# Reshaping a minibinder against a sorbitol transporter subunit

The target, PTS glucitol/sorbitol transporter subunit IIA from an unclassified Ligilactobacillus: MKAVVKEIGSDALQQGDPFLVLFEEDAAPMLRQVAVLQQFIDRTPVTLQAGKQIMIGDQEYTITFIGPVANENLITIGHTVLVFDDVPAEPRHNGIYLTPKRIPRIEPGMTITYGEE

The starting binder, 94 residues long: NPKELKLTEKQVERLDEAFLDRLVELMKDVKLEGKSLKEREKIVREILEEIKQELYKKFGDKEAVDIFFDLPFGQLSESDRVDIVAKLVKAKNQ

The site centred on the target's Phe19, Val21 and Phe23 in strands and Met30, Leu31 and Val34 in a helix. Polar target loops flanked it, one running from Asp11 to Asp17 and another from Glu90 to Asn94. The binder laid its fourth helix across this surface. All structures and binding outcomes here were computed, and none was measured.

## Proline in place of Lys87, glutamine in place of Lys90

The binder's Lys87 lay against the target's Phe19, Val21 and Val34, and both lysines formed salt bridges with its Asp17. Upon these swaps, the complex was predicted to form far less readily. No reliable pose emerged. Proline may have distorted the fourth helix, though the loss of two positive charges could also have mattered.

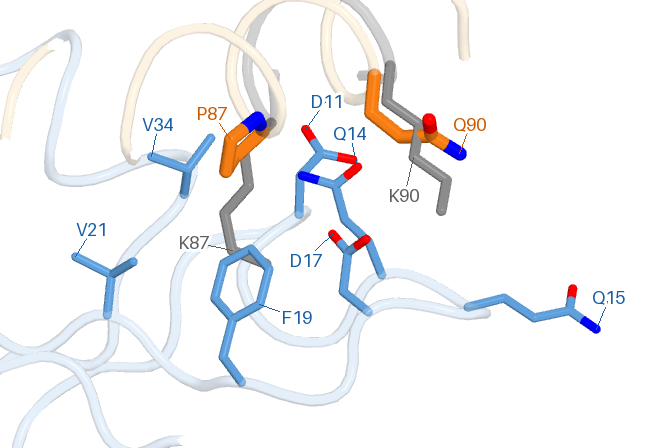
Positions 87 and 90 near the target's Gln14, Asp17 and Phe19, with old side chains gray, new ones orange and target residues blue. The close-ups each come from a single predicted structure, whose polar contacts are dashed; the text goes by what most predictions agree on, which may be fewer bonds.

## Histidine in place of Ser36, tryptophan in place of Ile84

The binder's Ser36 grazed the target's Glu90, while Ile84 sat on its Val21, Phe23 and Leu31. All told, this variant was expected to bind far more weakly. It could not be placed with confidence. Tryptophan was plausibly too bulky for that hydrophobic seat, but it was not tested alone.

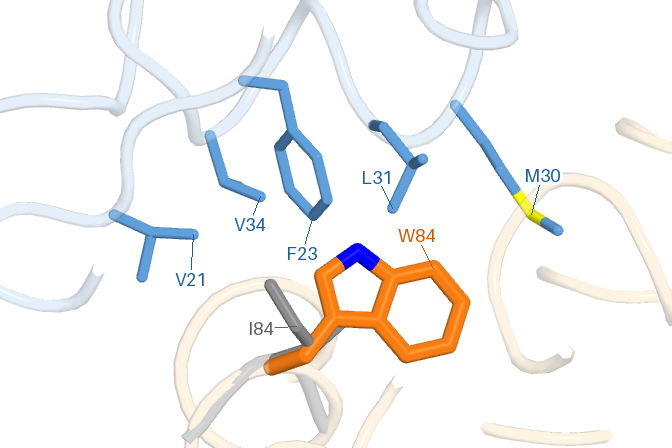
Tryptophan in place of Ile84, with the target's Val21, Phe23 and Leu31.

## Serine in place of Leu37, tryptophan in place of Pro72

The binder's Leu37 leaned on the target's Glu90, and Pro72 on its Ala28 and Leu31. The variant showed a predicted loss in affinity. Ser37 traded packing for an extra hydrogen bond to Glu90. Trp72 reached the target's Met30, which gained the binder's Leu20 but lost Phe68 and Leu88, so the large ring may have displaced useful packing.

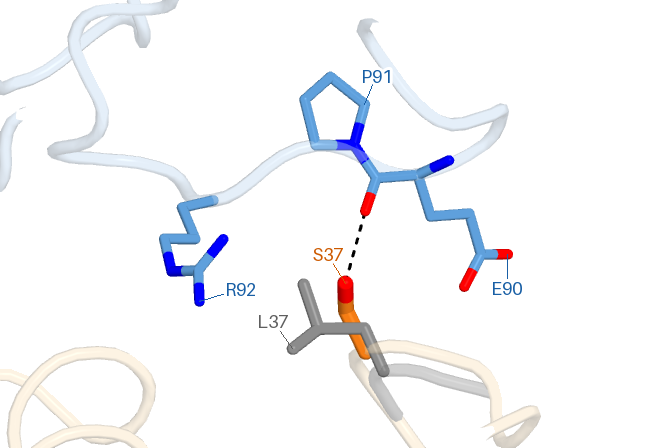
Serine in place of Leu37, beside the target's Glu90, Pro91 and Arg92.

## Proline in place of Leu71, isoleucine in place of Leu88

The binder's Leu71 brushed the target's Ala28, and Leu88 spanned its Met30 and Val34. The modelled complex was likely much looser than with the running best. Ile88 kept only Val34, Pro71 made no lasting contact, and the binder's Ile84 slipped off the target's Val21. Either a helical proline or the altered branching could have disturbed the fit.

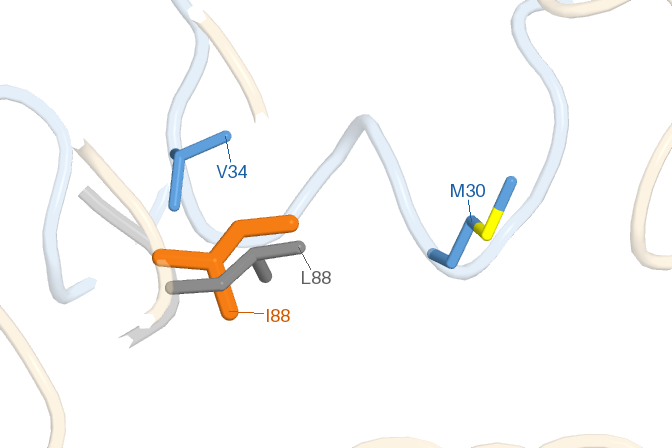
Isoleucine in place of Leu88, with the target's Met30 and Val34.

## Arginine in place of Lys87

Besides its packing and salt bridge, the binder's Lys87 hydrogen-bonded to the target's Ala12 backbone. Introduced alone, arginine compromised the predicted affinity. It kept the salt bridge and added bonds to the backbone of the target's Phe19 and Val34, but left Val21. Charge was evidently not enough, and the slimmer lysine probably fitted better.

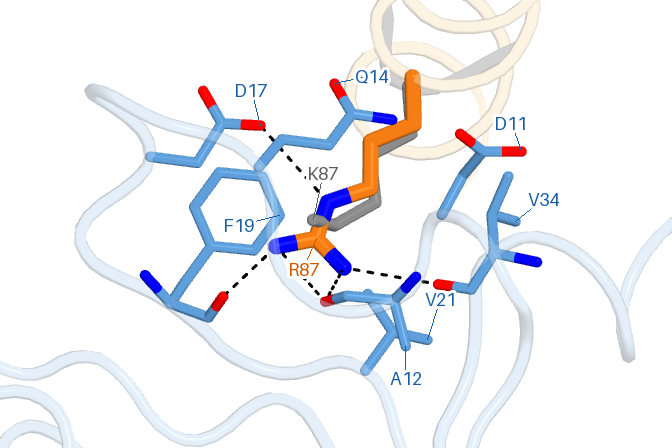
Arginine in place of Lys87, among the target's Ala12, Asp17, Phe19, Val21 and Val34.

## Asparagine in place of Leu37, histidine in place of Leu76

The binder's Leu37 rested on the target's Glu90, and Leu76 on its Phe23 and His79. With both swaps, the modelled complex formed far less readily. The new residues kept those partners, but the binder's Ser79 lost the target's Arg92 and His93, and Ile84 lost Val21. A polar ring may have suited Phe23 poorly, although either swap could have been responsible.

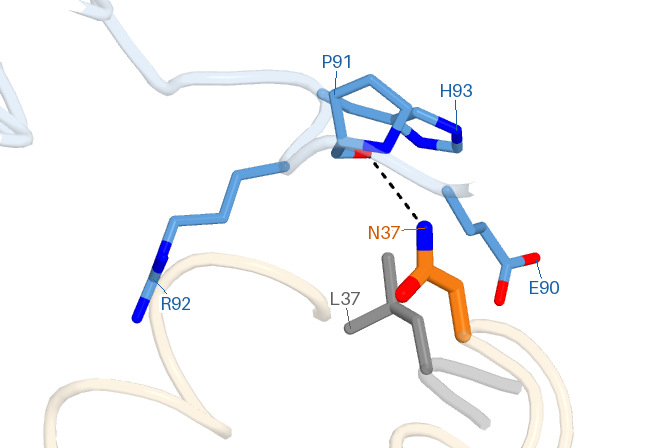
Asparagine in place of Leu37, with the target's Glu90 through His93.

## Aspartate in place of Ser77, arginine in place of Ala86

The binder's Ser77 only skimmed the target's Asn94, and Ala86 had no stable partner. Altogether, this variant was predicted to bind more strongly, and it became the running best. Asp77 hydrogen-bonded to the target's His93, while Arg86 paired with its Asp17 as the binder's Lys87 let go. Either new polar contact could have helped.

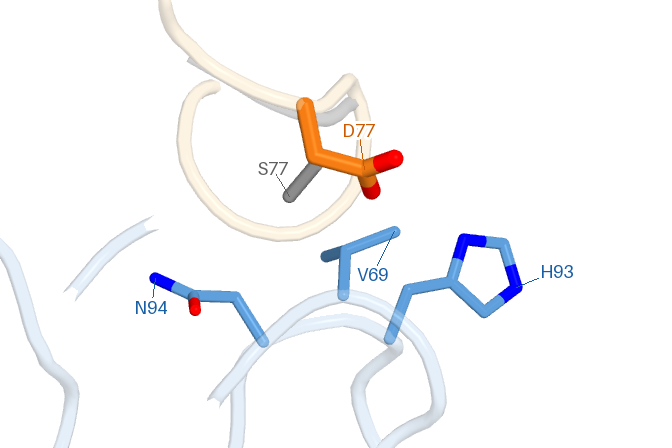
Aspartate in place of Ser77, near the target's Val69, His93 and Asn94.

## Glutamate in place of Asp16, leucine in place of Phe73

The binder's Asp16 touched the target's Met30, as did Phe73, faintly. The predicted affinity was essentially unchanged, and neither swap was kept. Glu16 added a hydrogen bond to the Met30 backbone and Leu73 withdrew, changes that were probably minor or offsetting.

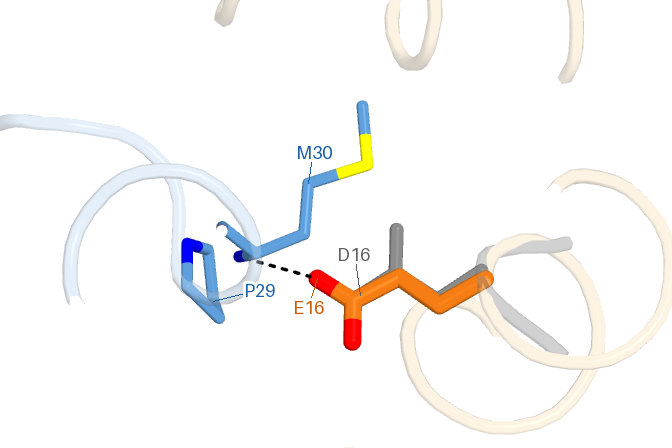
Glutamate in place of Asp16, beside the target's Pro29 and Met30.

## Serine in place of Lys38, serine in place of Asp80

The binder's Lys38 had no steady partner, whereas Asp80 hydrogen-bonded to the target's His79 and Asn94. The computed complex was likely tighter than with the running best, so both swaps were carried forward. Ser80 kept both bonds, and the binder's Ser79 settled against the target's Arg92 and His93, while Asp77 shifted from His93 to Val69. A small neutral hydroxyl may have been easier to bury than a carboxylate, though Ser38, still out of contact, could have contributed indirectly.

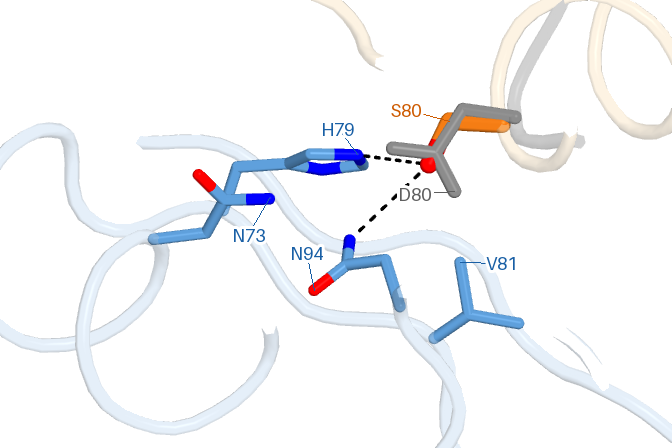
Serine in place of Asp80, with the target's His79, Val81 and Asn94.

## Phenylalanine in place of Ser80, valine in place of Ala91

The binder's Ser80 bridged the target's His79 and Asn94, and Ala91 touched its Asp11. These swaps greatly compromised the predicted affinity. Val91 added the target's Gln33 and Phe80 its Val81, but the hydrogen bonds at position 80 vanished. The binder's Ser79 also lost its backbone partners, and Ile84 left the target's Phe23, suggesting that the ring wedged the surfaces apart.

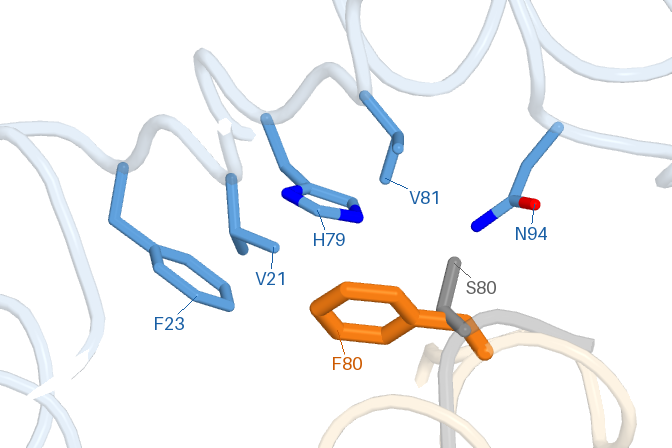
Phenylalanine in place of Ser80, among the target's His79, Val81 and Asn94.

## Alanine in place of Val24, valine in place of Asp83

The binder's Val24 made no regular contact, while Asp83 lay on the target's Phe19 and formed a salt bridge with its Arg92. After the swaps, the complex was predicted to form about as readily, and the running best stood. Val83 still touched both residues, so hydrophobic packing perhaps made up for the missing ion pair.

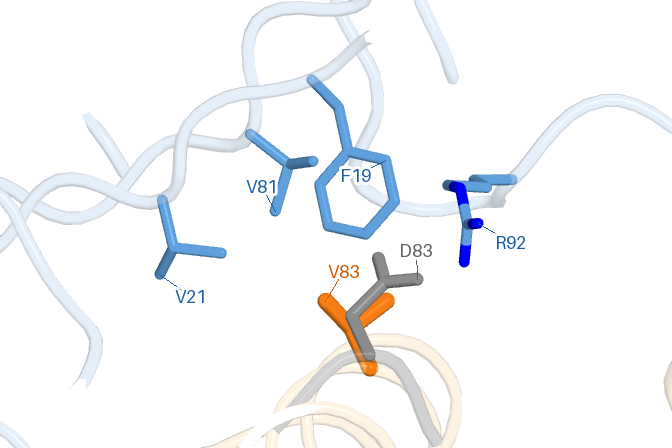
Valine in place of Asp83, with the target's Phe19 and Arg92.

## Methionine in place of Glu41, methionine in place of Arg86

The binder's Glu41 hydrogen-bonded to the target's His93, and Arg86 paired with its Asp17. On balance, this variant was expected to bind no differently, and it was not retained. Met41 lay against His93 and Met86 lost contact. The binder's Lys87 resumed its salt bridge to Asp17, which may have compensated.

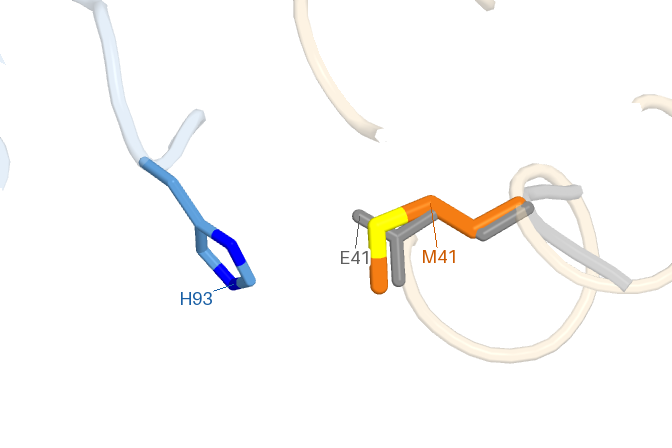
Methionine in place of Glu41, beside the target's His93.

## Asparagine in place of Pro72

In the binder's third helix, Pro72 rested on the target's Ala28 and Leu31. This single swap brought a predicted gain in affinity and became the running best. Asn72 moved onto the target's Met30, joined by the binder's Leu20 and Phe73. Removing proline may have let the helix settle around the methionine without the crowding suspected with tryptophan.

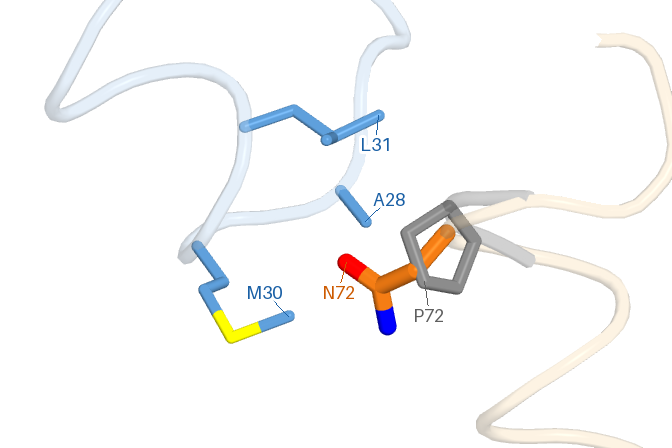
Asparagine in place of Pro72, with the target's Ala28, Met30 and Leu31.

## Threonine in place of Ser79, tyrosine in place of Ala91

The binder's Ser79 hydrogen-bonded to the backbone of the target's His93 and Asn94, and Ala91 touched its Asp11. The modelled complex was likely no different from the running best, which stayed. Thr79 preserved the serine's contacts, as its hydroxyl allowed. Tyr91 extended to the target's Gln33 and Val34 without apparent benefit.

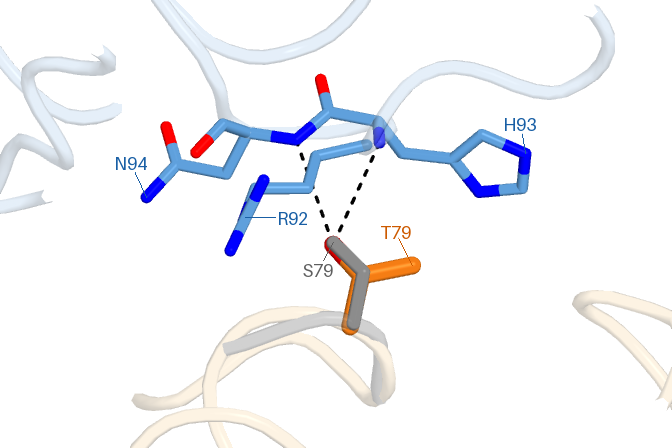
Threonine in place of Ser79, against the target's Arg92, His93 and Asn94.

## Serine in place of Asp77

The binder's Asp77 now lay against the target's Val69. Restoring serine roughly conserved the predicted affinity, and aspartate stayed. Ser77 hardly reached the target, so the carboxylate seemed dispensable by this stage, whatever it had contributed earlier.

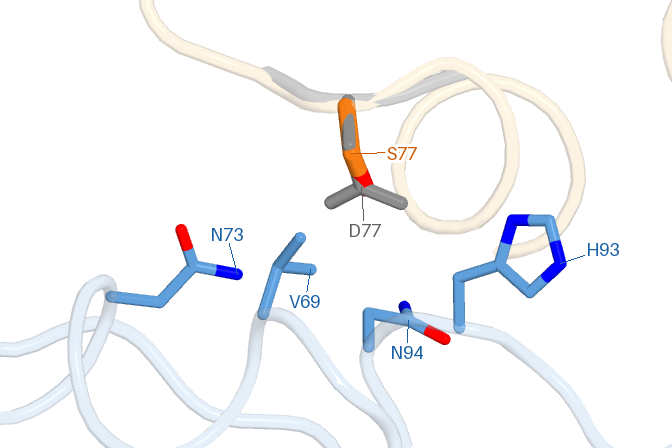
Serine in place of Asp77, near the target's Val69 and Asn94.

## Tyrosine in place of Asp77, tryptophan in place of Ile84

The binder's Asp77 touched the target's Val69, and Ile84 its Val21, Phe23 and Leu31. Upon these swaps, the computed complex formed far less readily. Tyr77 added the target's His93, while Trp84 traded Phe23 for Val34, and contacts loosened elsewhere. Both variants containing Trp84 had fared very badly, which pointed to excess bulk there, although neither isolated it.

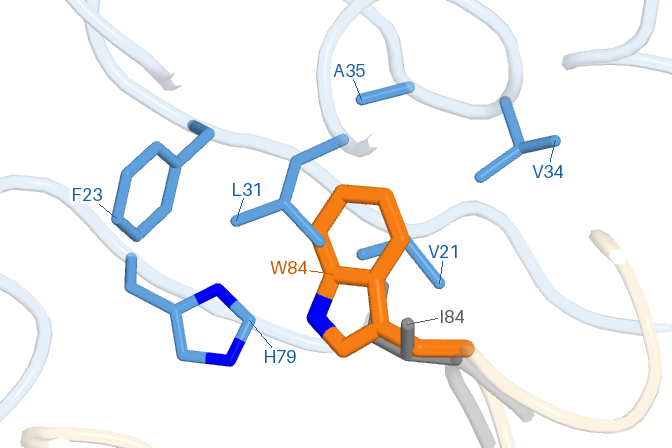
Tryptophan in place of Ile84, among the target's Val21, Phe23, Leu31 and Val34.

## Aspartate in place of Arg40

The binder's Arg40 made only glancing contact with the target's Glu90. Overall, the variant was predicted to bind much as before, and it was not kept. Asp40 stayed clear of the target, and the binder's Arg86 lost its salt bridge with the target's Asp17, suggesting that neither contact carried much weight.

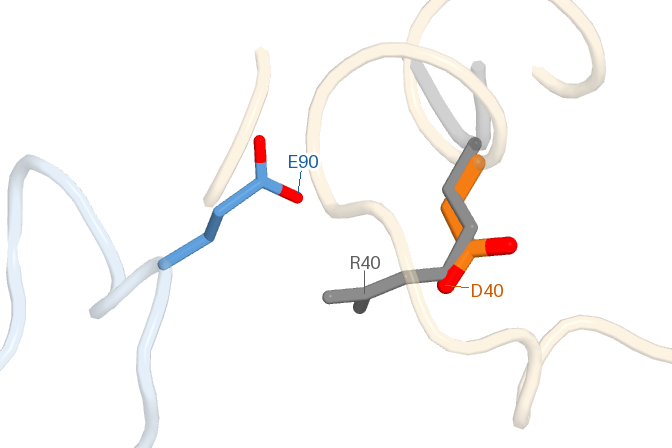
Aspartate in place of Arg40, near the target's Glu90.

## What this target wants from a binder

The best design carried Ser38, Asn72, Asp77, Ser80 and Arg86. It had a confidently modelled interface and was predicted to bind far better than the start.

Its sequence: NPKELKLTEKQVERLDEAFLDRLVELMKDVKLEGKSLSEREKIVREILEEIKQELYKKFGDKEAVDIFFDLNFGQLDESSRVDIVRKLVKAKNQ

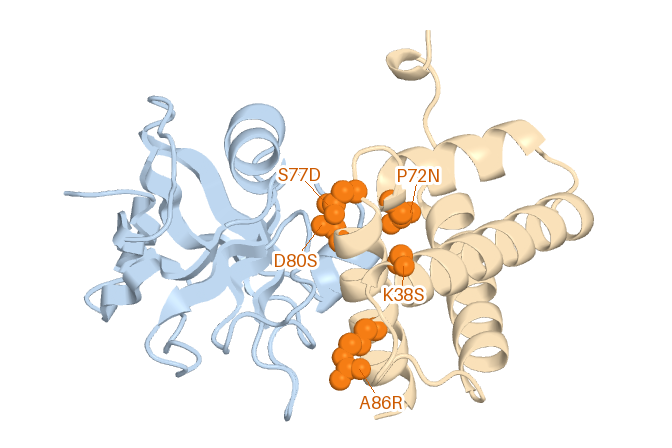
The whole final complex, with the target pale blue, the binder pale orange and side chains that differ from the start as orange spheres.

The predictions favored moderately sized aliphatic residues at the centre: the binder's Leu76 on the target's Phe23, Ile84 on Val21, Phe23 and Leu31, and Leu88 on Met30 and Val34. They favored enclosing Met30 with the binder's Phe19, Leu20, Phe68 and Phe73, and asparagine over proline at position 72.

On the polar flanks, they favored lysine over arginine at binder position 87, positive charge near the target's Asp17, and small hydroxyl side chains at binder positions 79 and 80 to meet the target's His79, His93 and Asn94. Binder positions 40, 77, 83, 86 and 91 appeared more forgiving.

Mostly on the evidence of paired swaps, the predictions argued against large rings at binder positions 72, 80 and 84, polar replacements for Leu37 or Leu76, and new prolines in the contacting helices. Extra contacts offered little when they came at the expense of the central packing.